The target is ribonuclease VapC from Balneolaceae.

Target sequence: MKLLLDTNIVIYFLNGDKRLLSLLDGMEVHLSFITELELLSYPDISDQERVGIEAFLKDSMIHNISREIKEKTIELRKAHKLKLPDCIIAATAILENISLFSADKAFNRVEELSFIDFEV

Starting nanobody, numbered sequentially along the chain: QVQLVESGGGLVQPGGSLRLSCAASGFIFSLMAFGWYRQAPGKQRELVARFLSDGSTEYADSVKGRFTISGDNAKNTVYLQMNSLKPEDTAVYYCNARPRSVSSSSRGPAYWGQGTQVTVSS

Computed backbone of the complex, before any changes:
């Protein structure tokens, strides 16, 4: 089963949330490139922390920017009051036909998105 | 298991100082934003001090200049140094942690500690 995760879900998972460890076991994890950028760009990430983040990213299917994602992002941004990174994540999930897994209920407003709500 | 444990509370005279500690287990500090909140009897929980996603700090107006939040990544611990304490600072103080992500439209849910009592009275 394929799931696209937002950055917050990844951070909860990397911090050892036991419910996520169980839930994501055996899943094909998909990410937007924006999540990769954010996870690797925090100041003062230690070498040990970086190794763990990179291992997770290598096990994930990362979707880079494309013309189609840009066009869909613009459409979603105009239609909804979502921040730009969230529009990129939603656009990726819609275009790849993958359910978005997130704790951010703002995604409920995007009717064309298959959204799975995670409660911490 | 992810856990936050506060300590350092107690009884102190007005004008005194305390340092609260929040020990975090099961956390990767670089990915989390920590904060201190307090709740006095009969009142809503309110922000005292927190780290923002960019690493800067935010304080409630009532504590600016008196309280300082800091962190020690090597010890997985966040501190609240409280100086010039007043009776109105009496409350249960809670530590929390949430993801540092700035890409989401809203902050994710937080993990909370059980709290530590601070009482400022003569």
């Amino acid at each position: 089963m394929k799931l696209l995760l937002d950055t917050n879900i990844v951070i909860y998972f990397l911090n050892g949330d036991k419910r996520l460890l169980s839930l994501l076991d055996g899943m094909e994890v998909h990410l937007s490139f924006i999540t990769e950028l954010e996870l690797l760009s925090y100041p003062d990430i230690s070498d040990q922390e970086r190794v763990g983040i990179e291992a997770f990213l290598k096990d994930s299917m990362i979707h880079n920017i494309s013309r189609e994602i840009k066009e869909k992002t613009i459409e979603l941004r105009k239609a909804h009051k979502l921040k730009l990174p969230d529009c990129i994540i939603a656009a990726t999930a819609i275009l790849e036909n993958i359910s978005l897994f997130s704790a951010d209920k703002a995604f409920n407003r995007v009717e064309e998105l298959s959204f799975i709500d995670f409660e911490v | 298991q992810v856990q936050l444990v506060e300590s350092g509370g107690g009884l102190v005279q007005p004008g005194g100082s305390l340092r609260l500690s929040c020990a975090a287990s099961g956390f990767i500090f670089s990915l989390m934003a920590f904060g201190w909140y307090r709740q006095a009897p009969g009142k809503q929980r309110e922000l005292v001090a927190r780290f923002l996603s960019d690493g800067s700090t935010e304080y409630a107006d009532s504590v600016k200049g008196r309280f300082t939040i800091s962190g020690d990544n090597a010890k997985n611990t966040v501190y609240l140094q409280m100086n010039s304490l007043k009776p109105e600072d009496t409350a249960v103080y809670y530590c929390n942690a949430r993801p540092r992500s700035v890409s989401s439209s809203s902050r994710g849910p937080a993990y909370w500690g059980q709290g530590t009592q601070v009482t400022v009275s003569s």

All structures and outcomes here are computed, so every statement about binding is a prediction rather than a measurement.

## Variant 1: position 100

The edit p.Arg100Val, in the binder's CDR3, ranks worse than the starting design, our first incumbent. Both side chains rest against target Tyr42, but binder Ser103 loses its hydrogen bond to target Thr7. A short, branched valine may support the loop less well than arginine.

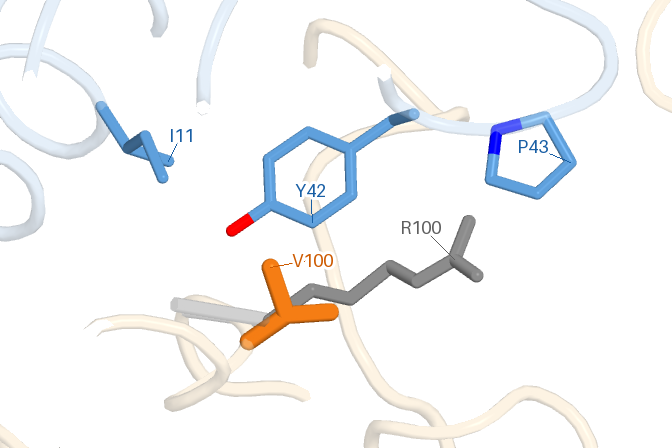
The p.Arg100Val site near target Ile11, Tyr42 and Pro43, with the old side chain gray, the new one orange and target residues blue. Here and below, any dashes link polar atoms that lie close in one sampled model; the text goes by what most predictions agree on, which may be fewer bonds.

## Variant 2: positions 99, 105 and 108

The calculation strongly disfavors p.Pro99Ile + p.Ser105Phe + p.Gly108Tyr. In the incumbent's CDR3, Pro99 sits against target Asn8, Ile11 and Tyr12, Ser105 hydrogen-bonds to target Lys83, Asp86 and Asp104, and Gly108 grazes target Asn8 and Tyr12. The variant cannot be placed reliably, so its contacts are unknown. Three larger side chains may crowd the loop, but none can be singled out.

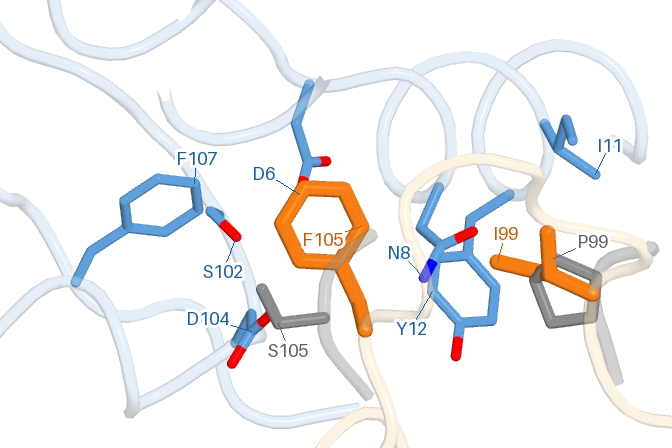
The edits p.Ser105Phe and p.Pro99Ile laid onto the earlier pose, near target Asp6, Asn8, Ile11, Tyr12 and Asp104.

## Variant 3: position 28

With p.Ile28Phe in CDR1, the design ranks better and becomes the incumbent. Isoleucine touches target Leu14 and Glu49 and makes a backbone hydrogen bond to target Asn15. Phenylalanine keeps all this and also reaches target Gly52 and Ile53. Glycine leaves room on a helix surface, and a flat ring probably covers that space well, outweighing a lost backbone bond from binder Ser101 to target Tyr42.

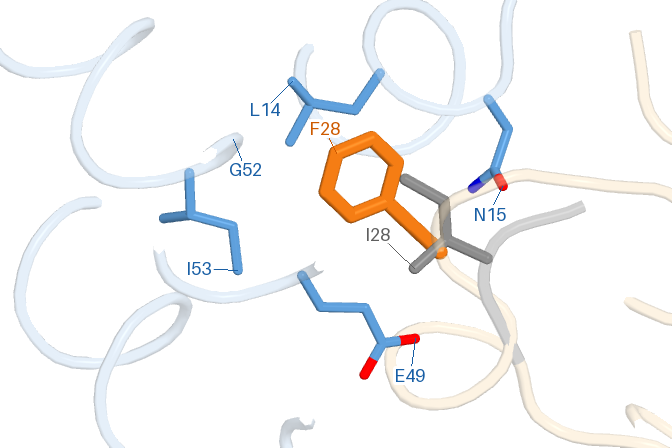
The p.Ile28Phe site with target Leu14, Asn15, Glu49, Gly52 and Ile53.

## Variant 4: position 101

The CDR3 edit p.Ser101Leu is inferior by the score. Serine lies against target Thr7 and hydrogen-bonds to target Asn8 and Glu38, whereas leucine only contacts target Tyr42. Binder Arg100 and Val102 also lose backbone bonds to target Tyr42 and Glu38, respectively. The small hydroxyl side chain seems to suit this polar spot better.

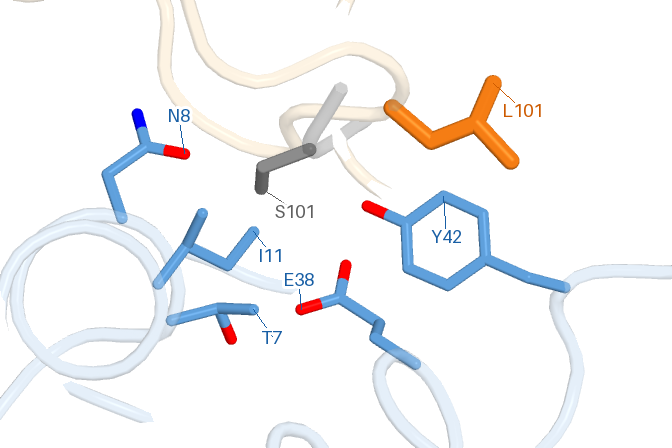
The p.Ser101Leu site with target Thr7, Asn8, Ile11, Glu38 and Tyr42.

## Variant 5: positions 28, 29 and 101

The combination p.Phe28Thr + p.Phe29Leu + p.Ser101Leu ranks far lower. In CDR1, Thr28 and Leu29 merely brush target Asn15 and Glu49, giving up the ring contacts at 28 and the backbone bonds of both positions. Binder Leu101 now nestles among target Thr7, Ile11, Glu38 and Tyr42, but still lacks serine's side-chain hydrogen bonds. Since that edit alone costs less, the CDR1 changes probably add to the loss.

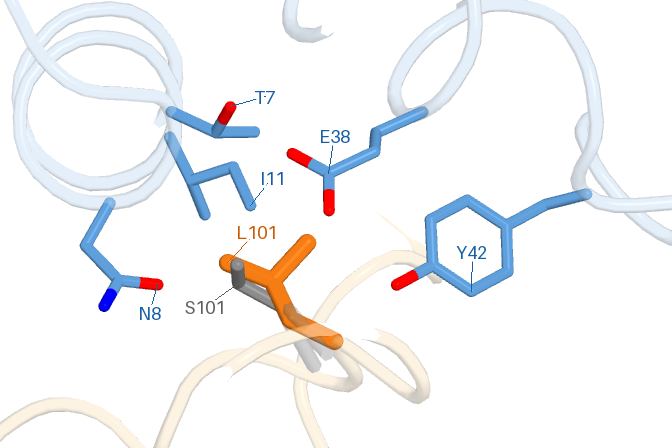
The p.Ser101Leu site in this combination, with target Thr7, Asn8, Ile11, Glu38 and Tyr42.

## Variant 6: position 102

The calculation strongly favors p.Val102Arg in CDR3, and the edit is carried forward. Valine touches target Glu38 and bonds to it through the backbone. Arginine retains both interactions, forms salt bridges with target Glu38 and Asp86, hydrogen-bonds to target Thr7 and lies along target Pro85. A long, positive side chain complements this acidic cluster, which likely explains the gain even though binder Ser101 and Ser105 give up bonds to those same acids.

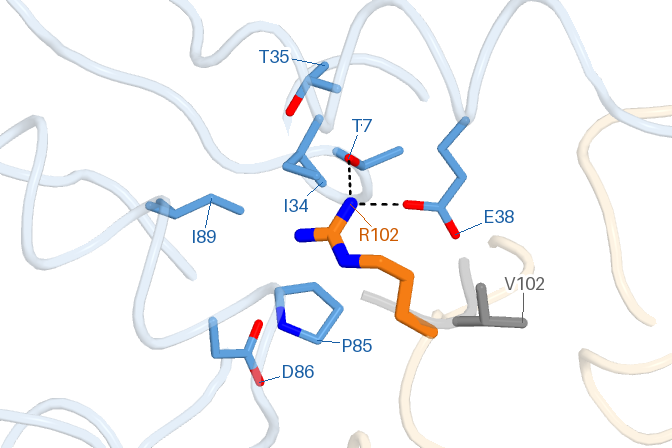
The p.Val102Arg site with target Thr7, Ile34, Glu38, Pro85 and Asp86.

## Variant 7: positions 31, 106 and 109

Together, p.Leu31Ile + p.Ser106Thr + p.Pro109Leu rank much worse. In CDR1, Ile31 keeps leucine's contacts with target Ile11 and Tyr42 but misses target Ile53. In CDR3, neither residue at 106 engages the target consistently, and Leu109 preserves proline's contacts with target Tyr12 and Val120. Poorer hydrophobic fit and the loss of proline's rigidity are both plausible causes, and this variant cannot separate them.

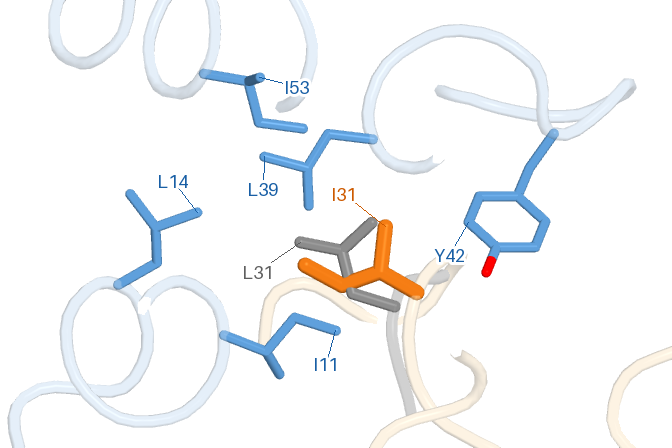
The p.Leu31Ile site with target Ile11, Leu14, Leu39, Tyr42 and Ile53.

## Variant 8: position 107

The CDR3 edit p.Arg107Lys ranks about level with the incumbent, which stays. Arginine has no lasting target contact, and lysine keeps the charge while only skimming target Ala103 and Asp104. Binder Arg102 loses its packing and its bridge to target Asp86, while binder Ser101 and Ser103 gain contacts. Such distant rearrangements can evidently occur without moving the rank, so read them cautiously.

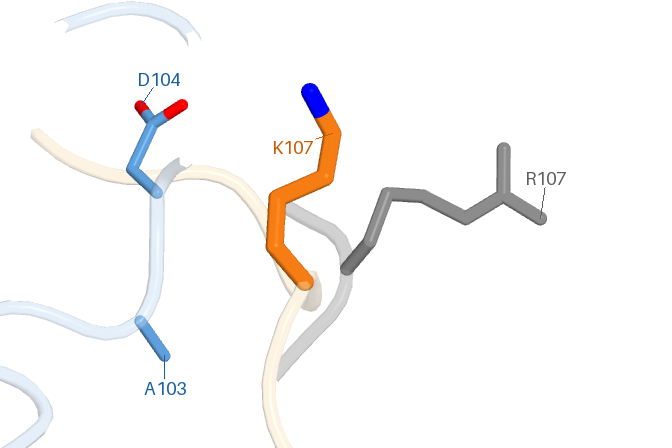
The p.Arg107Lys site with target Ala103 and Asp104.

## Variant 9: position 28

Making p.Phe28Leu leaves the design far inferior by the score. Like the original isoleucine, leucine contacts target Leu14, Glu49 and Asn15 but falls short of target Gly52 and Ile53. Binder Ser30 and Arg102 also lose packing. Hydrophobicity alone appears insufficient here, and the ring's reach seems to matter.

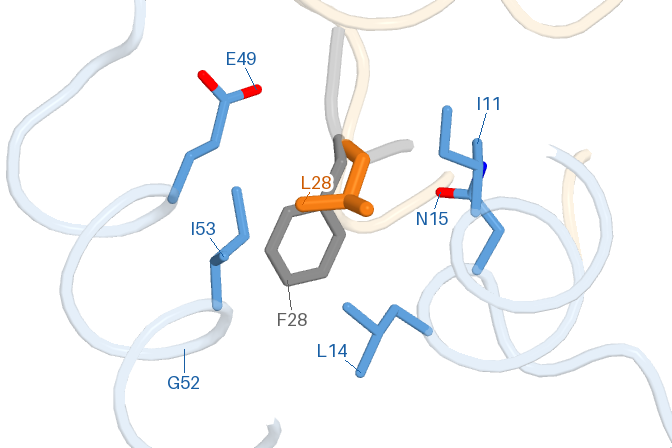
The p.Phe28Leu site with target Leu14, Asn15, Glu49, Gly52 and Ile53.

## Variant 10: positions 28, 29 and 30

The CDR1 set p.Phe28Glu + p.Phe29Lys + p.Ser30Tyr is heavily disfavored by the calculation. The pose shifts: binder Glu28 and Lys29 engage target Asn15, while binder Tyr30 takes over the patch of target Leu14, Glu49, Gly52 and Ile53. Serine's hydrogen bonds to target Asp44 and Glu49 disappear. An aromatic ring again fills the patch, but apparently at the price of displacing the loop.

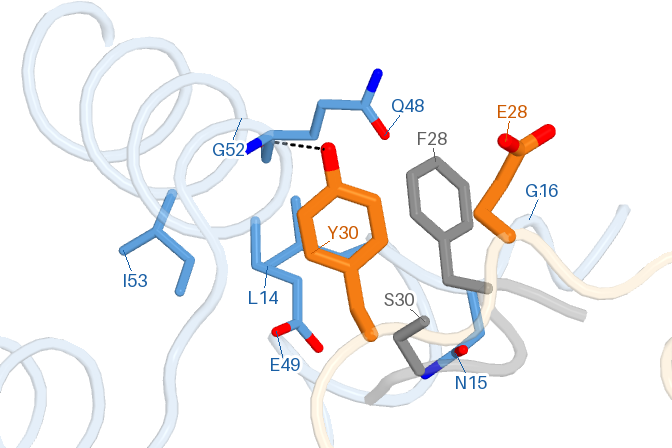
The edits p.Ser30Tyr and p.Phe28Glu, with the old binder laid onto the new pose, near target Leu14, Asn15, Glu49, Gly52 and Ile53.

## Variant 11: position 30

On its own, p.Ser30Tyr also ranks far lower. Serine's hydroxyl bonds to target Glu49 and to the backbone of target Asp44. Tyrosine lies against target Asp44, Ile45 and Glu49 and keeps the backbone bond to Glu49, but loses both side-chain bonds, presumably because its hydroxyl sits too far out. Binder Arg102 sheds contacts as well.

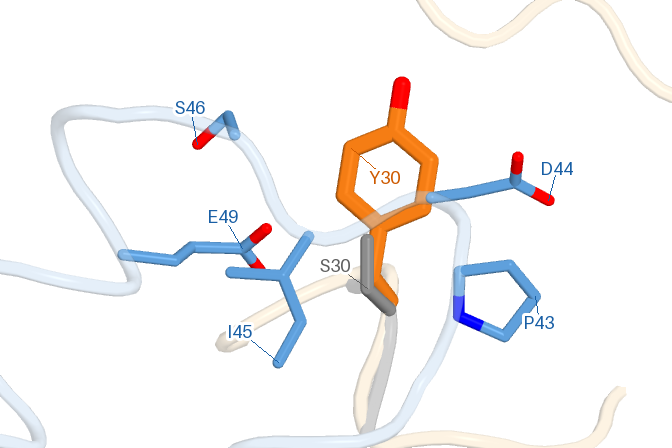
The p.Ser30Tyr site with target Pro43, Asp44, Ile45, Ser46 and Glu49.

## Variant 12: position 109

The design ranks worse with p.Pro109Thr in CDR3. Threonine keeps the backbone bond to target Tyr12 and the contact with target Val120, but no longer rests against the tyrosine, and binder Arg102 again loses contacts. Proline probably offers both a nonpolar face for that ring and a restrained backbone. The leucine in variant 7 provides only the former.

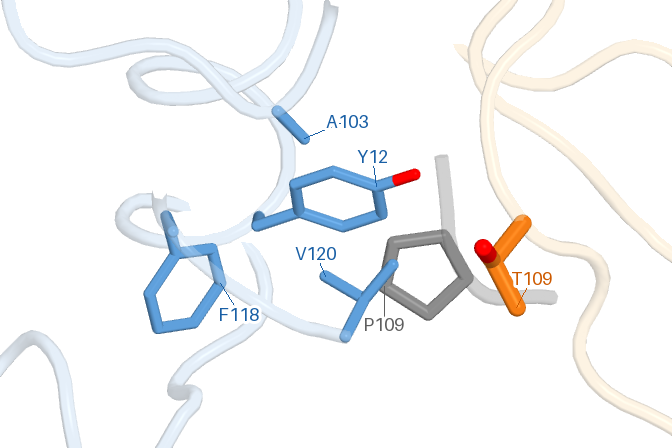
The p.Pro109Thr site with target Tyr12, Ala103, Phe118 and Val120.

## Variant 13: positions 28, 99 and 102

By the score, p.Phe28Trp + p.Pro99Val + p.Arg102Gln is greatly inferior. Binder Trp28 preserves phenylalanine's contacts and adds a hydrogen bond to the backbone of target Leu14. In CDR3, Val99 loses proline's contact with target Asn8, and neutral Gln102 touches target Glu38 without any salt bridge. Variant 6 makes the lost charge a likely contributor, but tryptophan cannot be judged separately.

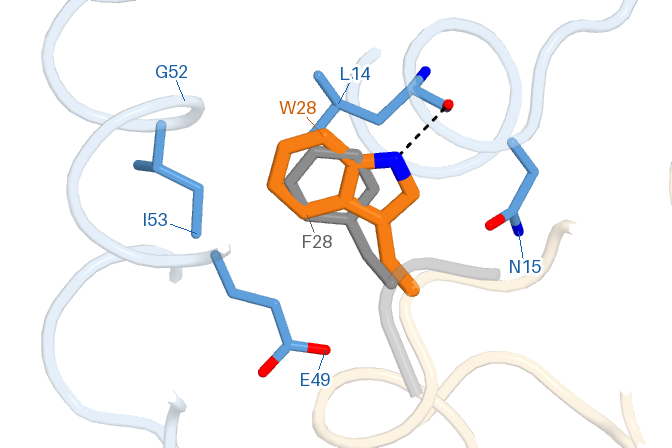
The p.Phe28Trp site with target Leu14, Asn15, Glu49, Gly52 and Ile53.

## Variant 14: positions 103, 107 and 110

The CDR3 combination p.Ser103Asp + p.Arg107Lys + p.Ala110Pro ranks higher, and all three edits enter the incumbent. Binder Asp103 settles against target Lys83, which serine only grazed, although it also lies near the like charge of target Asp86. Binder Lys107 now contacts target Asp104, and binder Arg102 gains a salt bridge to target Asp6. Position 110 makes no persistent contact before or after, though proline may stiffen the loop. The lysine edit alone was neutral, so the gain probably involves the others, with no clear division of credit.

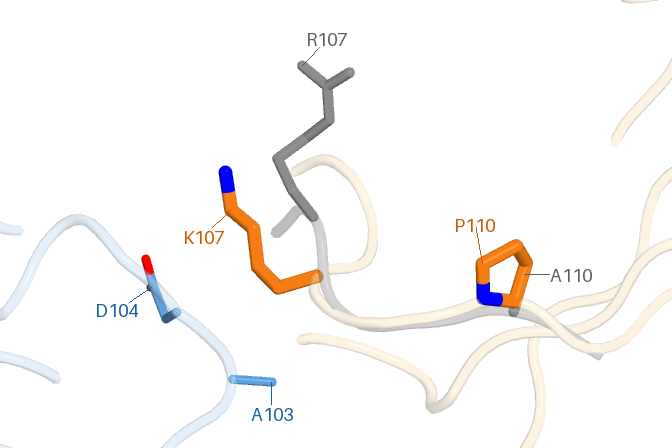
The p.Arg107Lys and p.Ala110Pro sites with target Ala103 and Asp104.

## Variant 15: position 29

The calculation disfavors p.Phe29Ile in CDR1. Both residues bond to target Glu49 through the backbone, and the variant even gains hydrogen bonds elsewhere, so the contacts do not explain the result. Phenylalanine may help shape the loop from within.

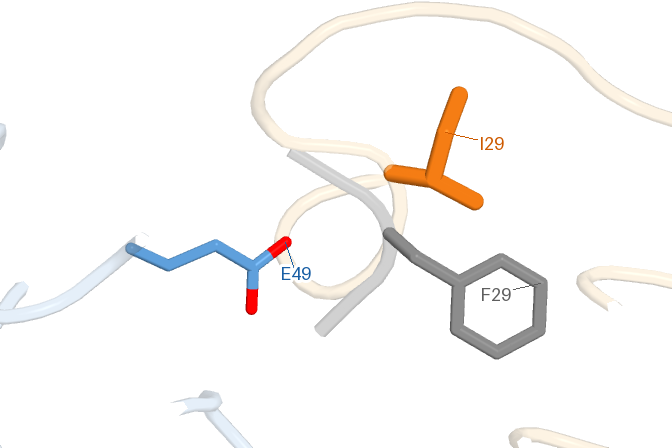
The p.Phe29Ile site with target Glu49.

## The resulting design

The best design is variant 14, carrying p.Ile28Phe + p.Val102Arg + p.Ser103Asp + p.Arg107Lys + p.Ala110Pro. It ranks far better than the start, and its interface is predicted with confidence.

Final sequence: QVQLVESGGGLVQPGGSLRLSCAASGFFFSLMAFGWYRQAPGKQRELVARFLSDGSTEYADSVKGRFTISGDNAKNTVYLQMNSLKPEDTAVYYCNARPRSRDSSSKGPPYWGQGTQVTVSS

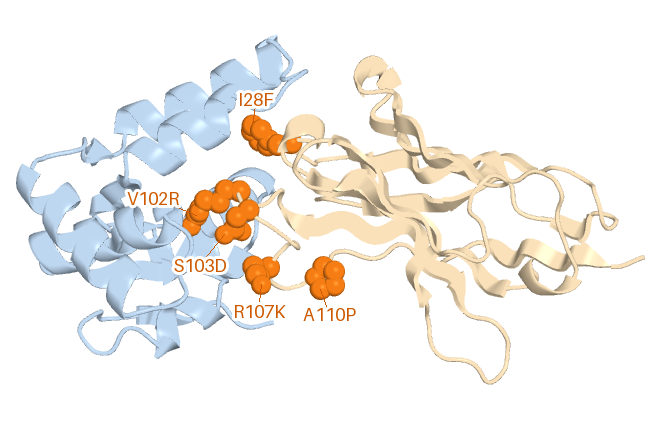
The whole final complex, with the target pale blue, the binder pale orange and side chains that differ from the start as orange spheres.

## What this target wants

The predictions favor two anchors above all. One is arginine at binder position 102, reaching the target's acidic Asp6, Glu38 and Asp86. The other is phenylalanine at binder position 28, spanning target Leu14, Glu49, Gly52 and Ile53.

Around them, the calculation prefers small serines at binder positions 30 and 101, arginine at 100 against target Tyr42, proline at 109 against target Tyr12, and phenylalanine at 29. Binder Leu31 and Pro99 cover the surface around target Ile11, though they are changed only in combinations. Binder Asp103, Lys107 and Pro110 are favored as a set.

For predicted binding, avoid smaller aliphatic residues at 28, bulky replacements for the serines at 30 and 101, and loss of the positive charge at 102.